# Mutating a minibinder against 3-oxoacyl-[acyl-carrier protein] reductase

The target is 3-oxoacyl-[acyl-carrier protein] reductase: MDLGLDDRTALVTGGAGRLGSEDARHLAAEGAEVAVLDVDTDGAERVVEEIEEDGGDAMAVTCDLTDREDVRETVGEVREATGGVDILVNNAGFVDAVSRVGDFDDELWDRDVELNLTGAYNITKEIFPEMRERGWGRVITMASIAGTHGSFGQLSYSTTKSGLVGFGKTLALEGATDGVTSNVLAPSIVVKELAEMDPETLEQFQPSFERVRQATPMEELGREDDVAPMVCYLASEQARYVTGQVIGITGGADLLST

The starting binder: HGYSSEEIKAALKKMRELFQKVADNLDGAKELKKFAKQVLKDNGKFGNDAPIFENYLDTHMERLKKAKEDGDEAEVKEILEEMQIAFIKLIFQ

This is the structural model for those sequences.
């Protein structure tokens, strides 16, 4: 299927990370020009080099999403270089720590809220109005099964990922008459190296991850490239009637909550 | 940027060695914090957040010390698992 992303500009936040870089590579392979946004300058530049080696177009932009002036300047740079952002992938997130609520560090909670929620708000605020004005746009927001179902010990992470569900649905309603769609993806564990471990190795490595694998109806963990094709589809014109959705990429794990 | 497959293997091996030391006698706490700081620095996007993660580890080490003093083997296992999961997620960022 030709998704027709030629002539589109995508911006991927957290684009130097594992999932963000996979999204960026897939979008570029479908013909989009990709702005790889991260605070990790070297990582973003490496992703751009990989895309360019494969014949794609990309640029690296260093940006702290929690700094609103930095965000405005970065979006301005991307607009000047490309003509504007057509596809926004909200993927940036903070480190996901495990702790019970009574032992949770206040600063860890605050940082999750700041990066996962406020960061997504800051970048979206600078891009979404222009999408509406142009009459075309795609917002794809990375949540998690932890946000839709909760996850033991992940209080701040689960809270912020749940908040992104309401965020994505609200954008869908606001963009509906202007050719802008907004959807939320909720993956489970999608790490290639973990997915490739046999069950004995995974159990020995971390029993809780093997428990997730066994509880998943497909009896496998996911990979980054189980997510990126859905990002590409949702970014396409073909997905024009899909908006306001929360799509689990879980191997069925979201059906078996207790 | 992140770790290559070879760097991930090395980081996970180091993590297991350090967690074994912590499980055995708590002597590995400083080394574990140094390792966490290095992993955050290597990632490039979480280096300024190192104090937040160091405080997380301090909180868990205090819980672990108390659980060991109380002979609560189930709580010891749970605390170690919480920290191990956090480190794995850090390494795979």
């Amino acid at each position: 299927m030709d998704l027709g992303l030629d002539d589109r500009t995508a911006l991927v936040t957290g684009g130097a990370g594992r999932l963000g870089s996979e999204d960026a590579r897939h979008l570029a392979a479908e013909g989009a020009e990709v702005a790889v946004l991260d605070v990790d300058t070297d990582g973003a530049e490496r992703v751009v080099e990989e895309i360019e080696e494969d014949g794609g177009d990309a640029m690296a932009v260093t940006c702290d999403l929690t700094d609103r002036e930095d965000v405005r300047e970065t979006v301005g740079e991307v607009r000047e270089a490309t003509g504007g952002v057509d596809i926004l992938v909200n993927n940036a997130g903070f480190v996901d720590a495990v702790s019970r609520v009574g032992d949770f560090d206040d600063e860890l909670w605050d940082r999750d809220v700041e990066l996962n929620l406020t960061g997504a708000y800051n970048i979206t605020k600078e891009i979404f109005p222009e999408m509406r004005e142009r009459g075309w746009g795609r917002v794809i927001t990375m949540a998690s099964i932890a946000g839709t179902h909760g996850s033991f010990g992940q209080l701040s992470y689960s809270t912020t990922k749940s908040g992104l569900v309401g965020f994505g649905k609200t954008l869908a309603l606001e963009g509906a008459t202007d050719g802008v769609t907004s959807n939320v993806l909720a993956p489970s564990i999608v790490v290639k190296e973990l997915a490739e471990m046999d069950p004995e190795t995974l159990e020995q490595f971390q029993p809780s991850f093997e428990r997730v694998r066994q509880a998943t109806p497909m009896e496998e963990l996911g990979r980054e490239d189980d997510v990126a094709p859905m990002v590409c589809y949702l970014a396409s014109e073909q997905a024009r009637y899909v908006t306001g959705q929360v799509i689990g990429i879980t191997g069925g794990a979201d059906l078996l909550s207790t | 940027h992140g770790y290559s497959s070879e760097e991930i293997k090395a980081a996970l091996k180091k993590m297991r060695e350090l967690f074994q030391k912590v499980a055995d006698n708590l002597d590995g706490a400083k080394e574990l914090k140094k390792f966490a700081k290095q992993v955050l620095k290597d990632n490039g996007k979480f280096g300024n957040d190192a104090p937040i993660f160091e405080n997380y580890l301090d909180t868990h080490m205090e819980r672990l010390k108390k659980a060991k003093e109380d002979g609560d083997e189930a709580e010891v296992k749970e605390i170690l698992e919480e920290m191990q999961i956090a480190f794995i997620k850090l390494i795979f960022q």

Every structure and outcome here comes from computation, and none has been measured in the lab.

## Step 1: Y to H at position 56, T to Y at position 59

On binder helix 3, Y56 rests against target A97 and V98 and hydrogen bonds to the V98 backbone and D105. Binder T59 touches target D103 and also bonds to D105.

With both replaced, the predicted outcome for binding is a steep decline, and the starting design remains the current lead. The variant cannot be placed reliably on the target, so its contacts are unknown. Losing the tyrosine's fit at 56 or crowding position 59 could be responsible.

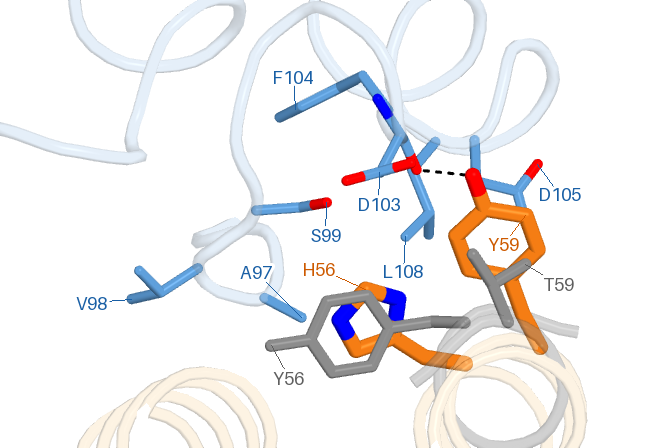
Y to H at 56 and T to Y at 59, with old side chains in gray, new ones in orange and target residues, including A97, V98, D103 and D105, in blue. Only one of the repeated predictions is pictured each time, with dashes for its possible hydrogen bonds; a bond that most other predictions lack is treated as absent in the text.

## Step 2: F to E at position 92, Q to G at position 93

At the binder's tail, F92 lies against target R18, V191, E193 and L194. Both it and binder Q93 use their backbones to bond to target R18.

This variant is predicted to bind more weakly than the current lead and is dropped. E92 keeps only target V191, while G93 just grazes target G17 and R18. A negative charge probably suits this partly greasy, partly acidic patch poorly, though glycine may also loosen the tail.

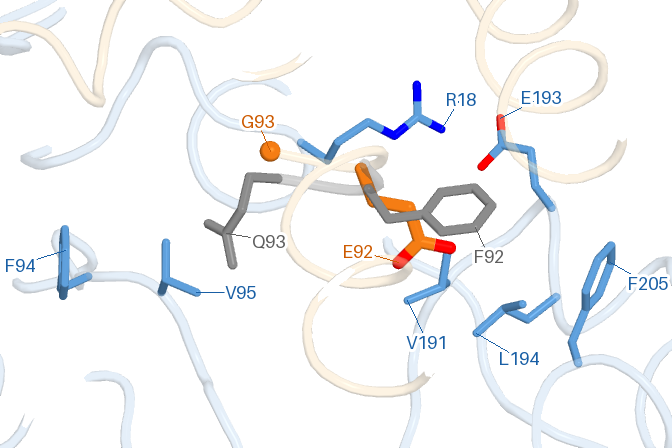
F to E at 92 and Q to G at 93, near target R18, V191, E193 and L194.

## Step 3: E to Q at position 82, F to L at position 92

E82, on binder helix 4, touches target V98 and forms a salt bridge with R100. Binder F92 occupies the patch around target V191.

On this prediction, the pair would leave binding about the same, so neither is kept. Q82 holds target V98 but loses the bridge, and L92 retains target V191 and L194. Neither that bridge nor the aromatic ring seems essential.

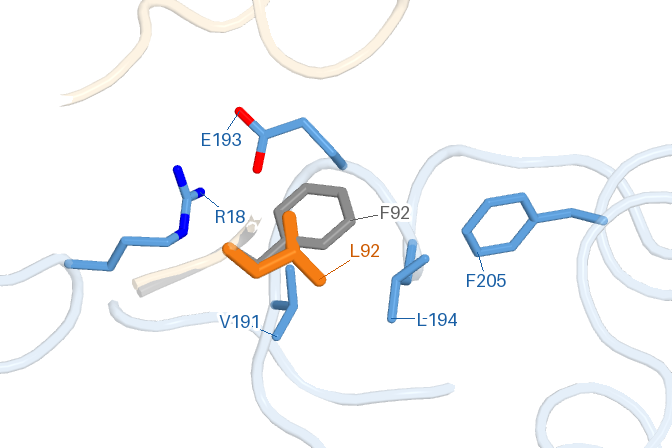
F to L at 92, near target R18, V191 and L194.

## Step 4: H to K at position 60, E to A at position 69

On binder helix 3, H60 bonds to the target's V98 backbone and touches S99. Binder E69 has no lasting contact.

The modelled interaction is essentially unaffected, and the current lead stays. K60 keeps both contacts and adds a hydrogen bond to target S99 and a salt bridge with D103. Binder E82, however, loses its bridge to target R100 and sits near the like-charged D103, which may cancel the gain.

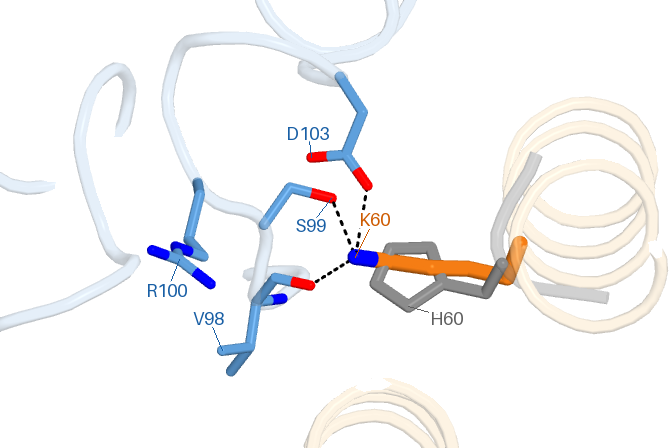
H to K at 60, near target V98, S99, R100 and D103.

## Step 5: A to S at position 86

A86, on binder helix 4, only brushes the target loop at D96, A97 and V98.

The predicted result is an improvement in binding, and this becomes the current lead. S86 sits against target A97 and hydrogen bonds to the V98 backbone. The added hydroxyl probably helps by reaching a backbone partner with little extra bulk.

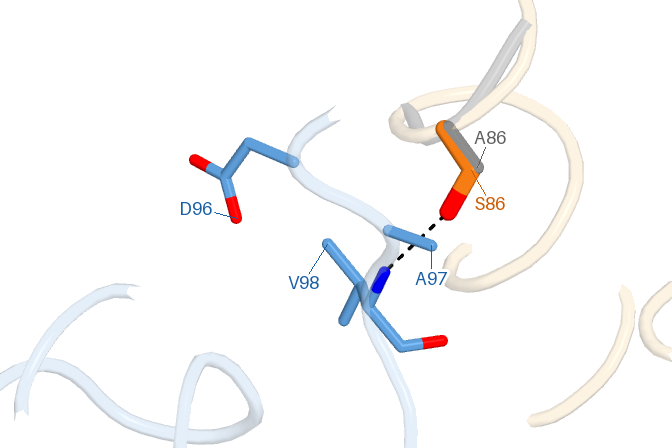
A to S at 86, near target D96, A97 and V98.

## Step 6: G to A at position 2, K to Y at position 9

Neither G2, in the binder's opening loop, nor K9, on helix 1, touches the target consistently.

This variant is expected to bind more strongly than the current lead, and both mutations carry forward. A2 meets target R18, and Y9 meets target M197. Hydrogen bonds also appear from the binder's Y3 backbone to target R18 and from binder S5 to target E193. This whole end seems better seated, though neither mutation can be credited alone.

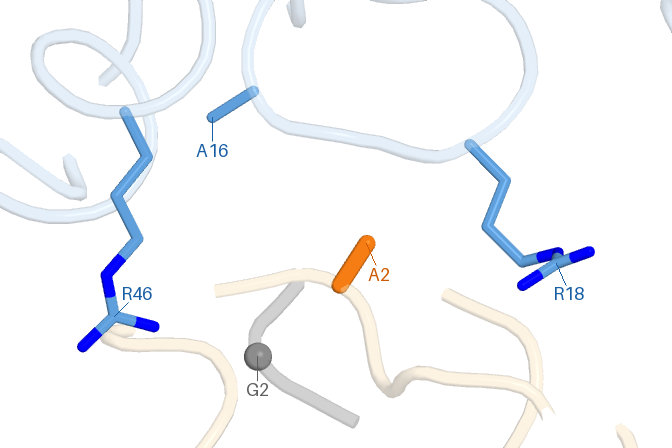
G to A at 2, near target A16, R18 and R46.

## Step 7: E to W at position 78

E78, on binder helix 4, makes only glancing contact with target R100 and F152.

Tryptophan would make predicted binding little different, so it is not adopted. Its ring does lie against target F152, but an extra contact need not mean a better interface.

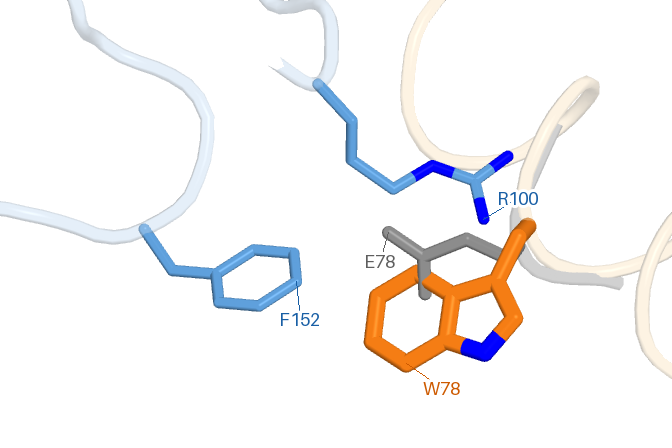
E to W at 78, near target R100 and F152.

## Step 8: K to N at position 89, F to V at position 92

On binder helix 4, K89 forms a salt bridge with target D96, while F92 covers target R18, V191, E193 and L194.

The computed interaction benefits, making this the current lead. N89 trades the bridge for a hydrogen bond to the target's D96 backbone. V92 touches target V191 and restores a backbone bond to R18 that disappeared in step 6. Shorter side chains may let the helix end settle more comfortably, but their contributions cannot be separated.

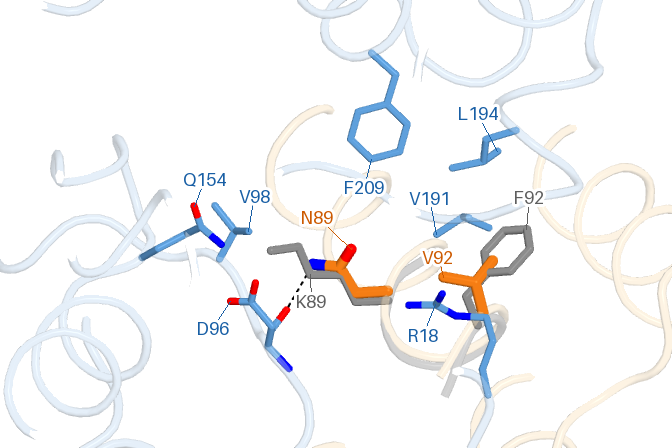
K to N at 89 and F to V at 92, near target R18, D96 and V191.

## Step 9: R to V at position 16, K to E at position 30

R16, on binder helix 1, leans on target Q204 and F205. K30, on helix 2, has no stable target partner.

The prediction is no real change in binding, and the pair is set aside. V16 keeps target F205 and loses Q204, suggesting that the latter contact matters little.

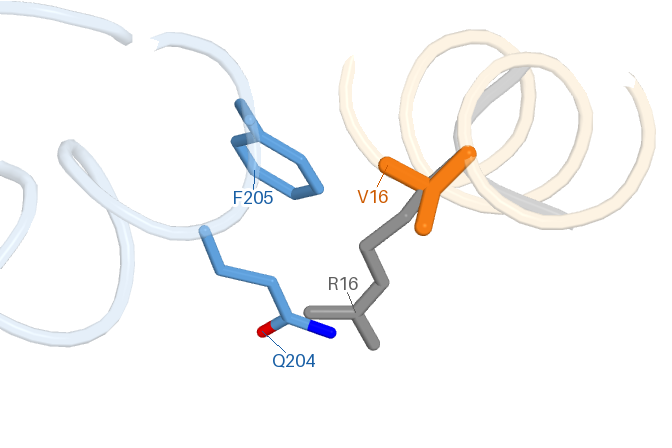
R to V at 16, near target Q204 and F205.

## Step 10: R to N at position 63, S to Y at position 86

R63, on binder helix 3, forms a salt bridge with target D103. Binder S86 touches target A97 and bonds to the V98 backbone.

This variant is predicted to bind about as strongly as the current lead, which stays. N63 hydrogen bonds to target D103. Y86 gives up the backbone bond but spreads over target V95, D96 and A97. Broader packing may make up for the lost bond, so position 86 apparently need not be small.

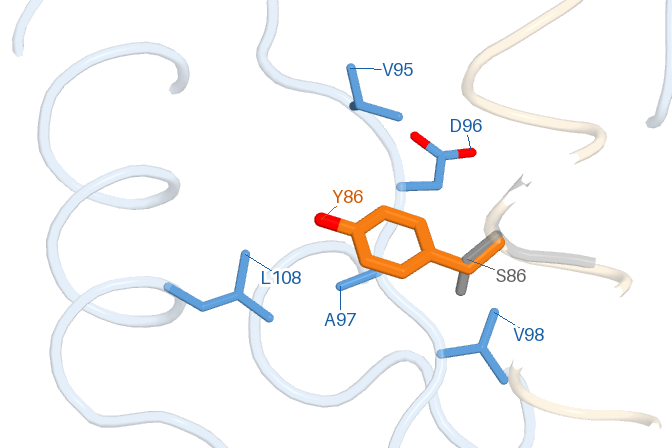
S to Y at 86, near target V95, D96, A97 and V98.

## Step 11: Q to S at position 84

Q84, on binder helix 4, hydrogen bonds to target Q206.

As modelled, serine would leave binding much as it is, and Q84 stays. S84 makes a bond to the same partner, so either polar side chain seems able to do the job.

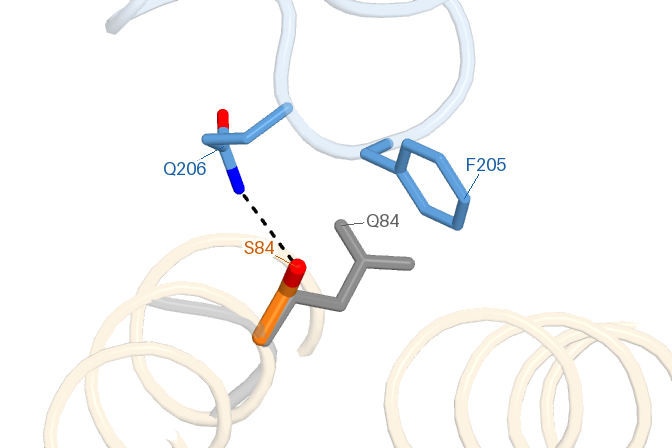
Q to S at 84, near target F205 and Q206.

## Step 12: I to V at position 79, I to F at position 88

On binder helix 4, I79 skims target R100, and I88 sits against target Q206 and F209.

The predicted interaction hardly changes, so both isoleucines remain. V79 has no consistent contact, while F88 reaches target V191, L194, F205 and F209. That wider hydrophobic contact may be offset elsewhere, as binder Y9 leaves target M197 and binder E82 loses its bridge to target R100.

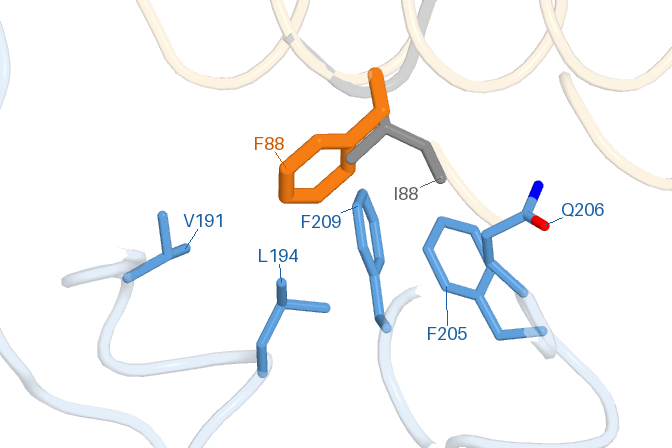
I to F at 88, near target V191, L194, F205 and F209.

## Step 13: F to L at position 46

F46 lies in a binder loop without any persistent target contact.

The computed outcome for binding is about the same, and the mutation is not kept. L46 does not engage the target either, which probably explains the tolerance.

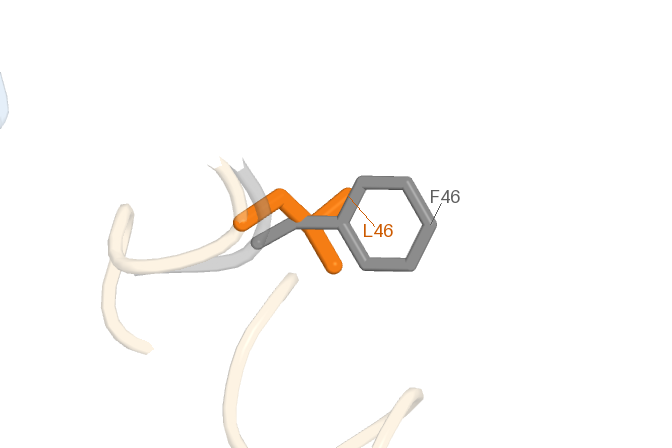
F to L at 46, with no target residue close enough to draw.

## Step 14: N to L at position 43, I to Q at position 85

N43, on binder helix 2, lightly touches target D40. I85, on helix 4, nestles among target V98, Q206 and F209.

This variant roughly matches the current lead in predicted binding and does not replace it. L43 still only brushes target D40, and Q85 keeps target V98 and F209. Glutamine's carbon stem may stand in for some of isoleucine's packing.

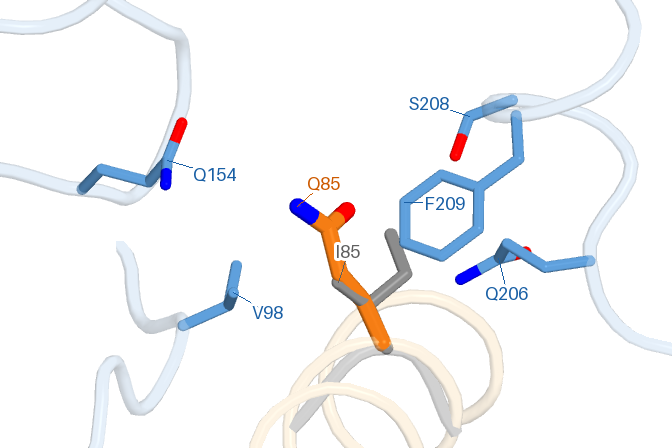
I to Q at 85, near target V98, Q206 and F209.

## Step 15: I to W at position 52, E to Q at position 75

I52, on binder helix 3, fits against target F94, E107, L108 and R111. E75, on helix 4, forms a salt bridge with target R100.

On this prediction, the pair would make binding weaker, so it is dropped. W52 loses target L108, and its binder neighbours D49 and F53 lose their packing against target F94 and V95. Q75 lets go of target R100, although binder E78 picks up that bridge. The bulky tryptophan may be disturbing helix 3, but the lost charge could contribute too.

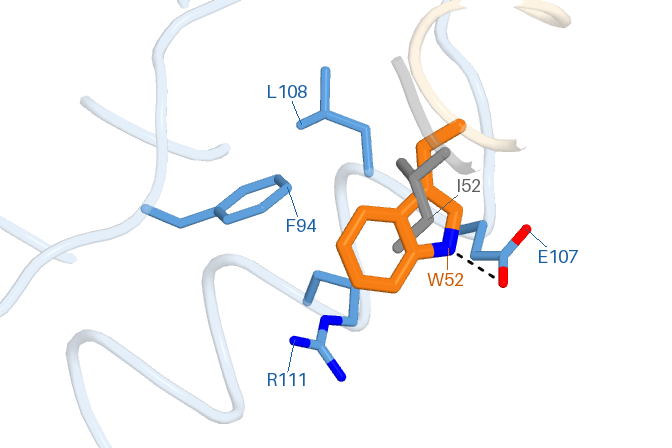
I to W at 52, near target F94, E107, L108 and R111.

## Step 16: N to H at position 55, V to I at position 92

N55, on binder helix 3, just reaches target D105. Binder V92 touches target V191 and bonds through its backbone to R18.

The modelled interaction is largely unaffected, and the current lead stands. H55 remains marginal, while I92 keeps target V191 without the R18 bond. A nonpolar contact may matter more here than that particular bond.

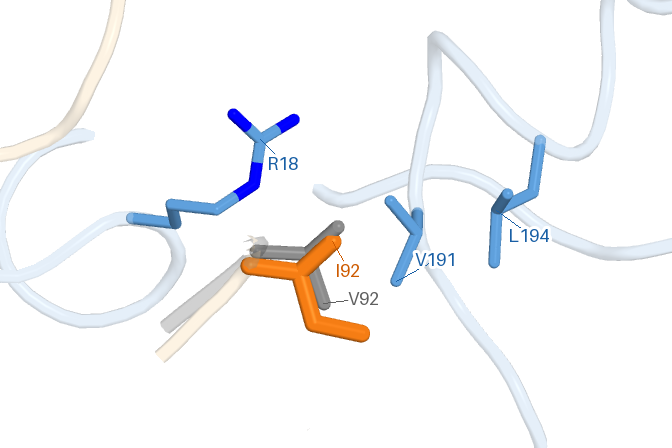
V to I at 92, near target R18, V191 and L194.

## The resulting design

The best design comes from step 8 and is predicted to bind far better than the start. It carries G to A at position 2, K to Y at 9, A to S at 86, K to N at 89 and F to V at 92.

Its sequence: HAYSSEEIYAALKKMRELFQKVADNLDGAKELKKFAKQVLKDNGKFGNDAPIFENYLDTHMERLKKAKEDGDEAEVKEILEEMQISFINLIVQ

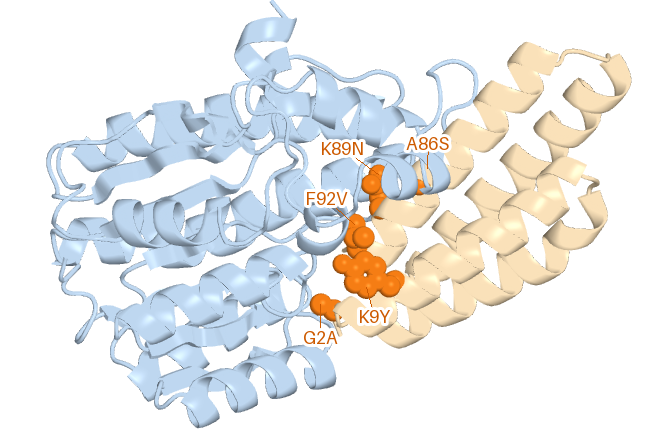
The final complex, with the target in pale blue, the binder in pale orange and the mutated side chains as orange spheres.

## What this target wants from a binder

The predictions favor a close fit to the target loop from F94 to V98. Binder I52, F53, Y56, I85 and L90 pack against it, while Y56, S86 and N89 hydrogen bond to its backbone. Serine at 86 is the only mutation shown to help by itself, although tyrosine there is tolerated alongside N63.

Around target R18 and V191 to M197, the favored binder has alanine at 2 together with tyrosine at 9, and a compact nonpolar residue at 92, paired with asparagine at 89. Binder L12 and I88 add hydrophobic cover for target F205 and F209. The salt bridges from binder positions 63, 82 and 89 appear replaceable, and larger aromatics at 78 or 88 bring no clear gain.

The predictions argue most strongly against combining histidine at 56 with tyrosine at 59. They also disfavor glutamate at 92 with glycine at 93, and tryptophan at 52 with glutamine at 75. Each warning applies to the pair, since none of those mutations is tested alone.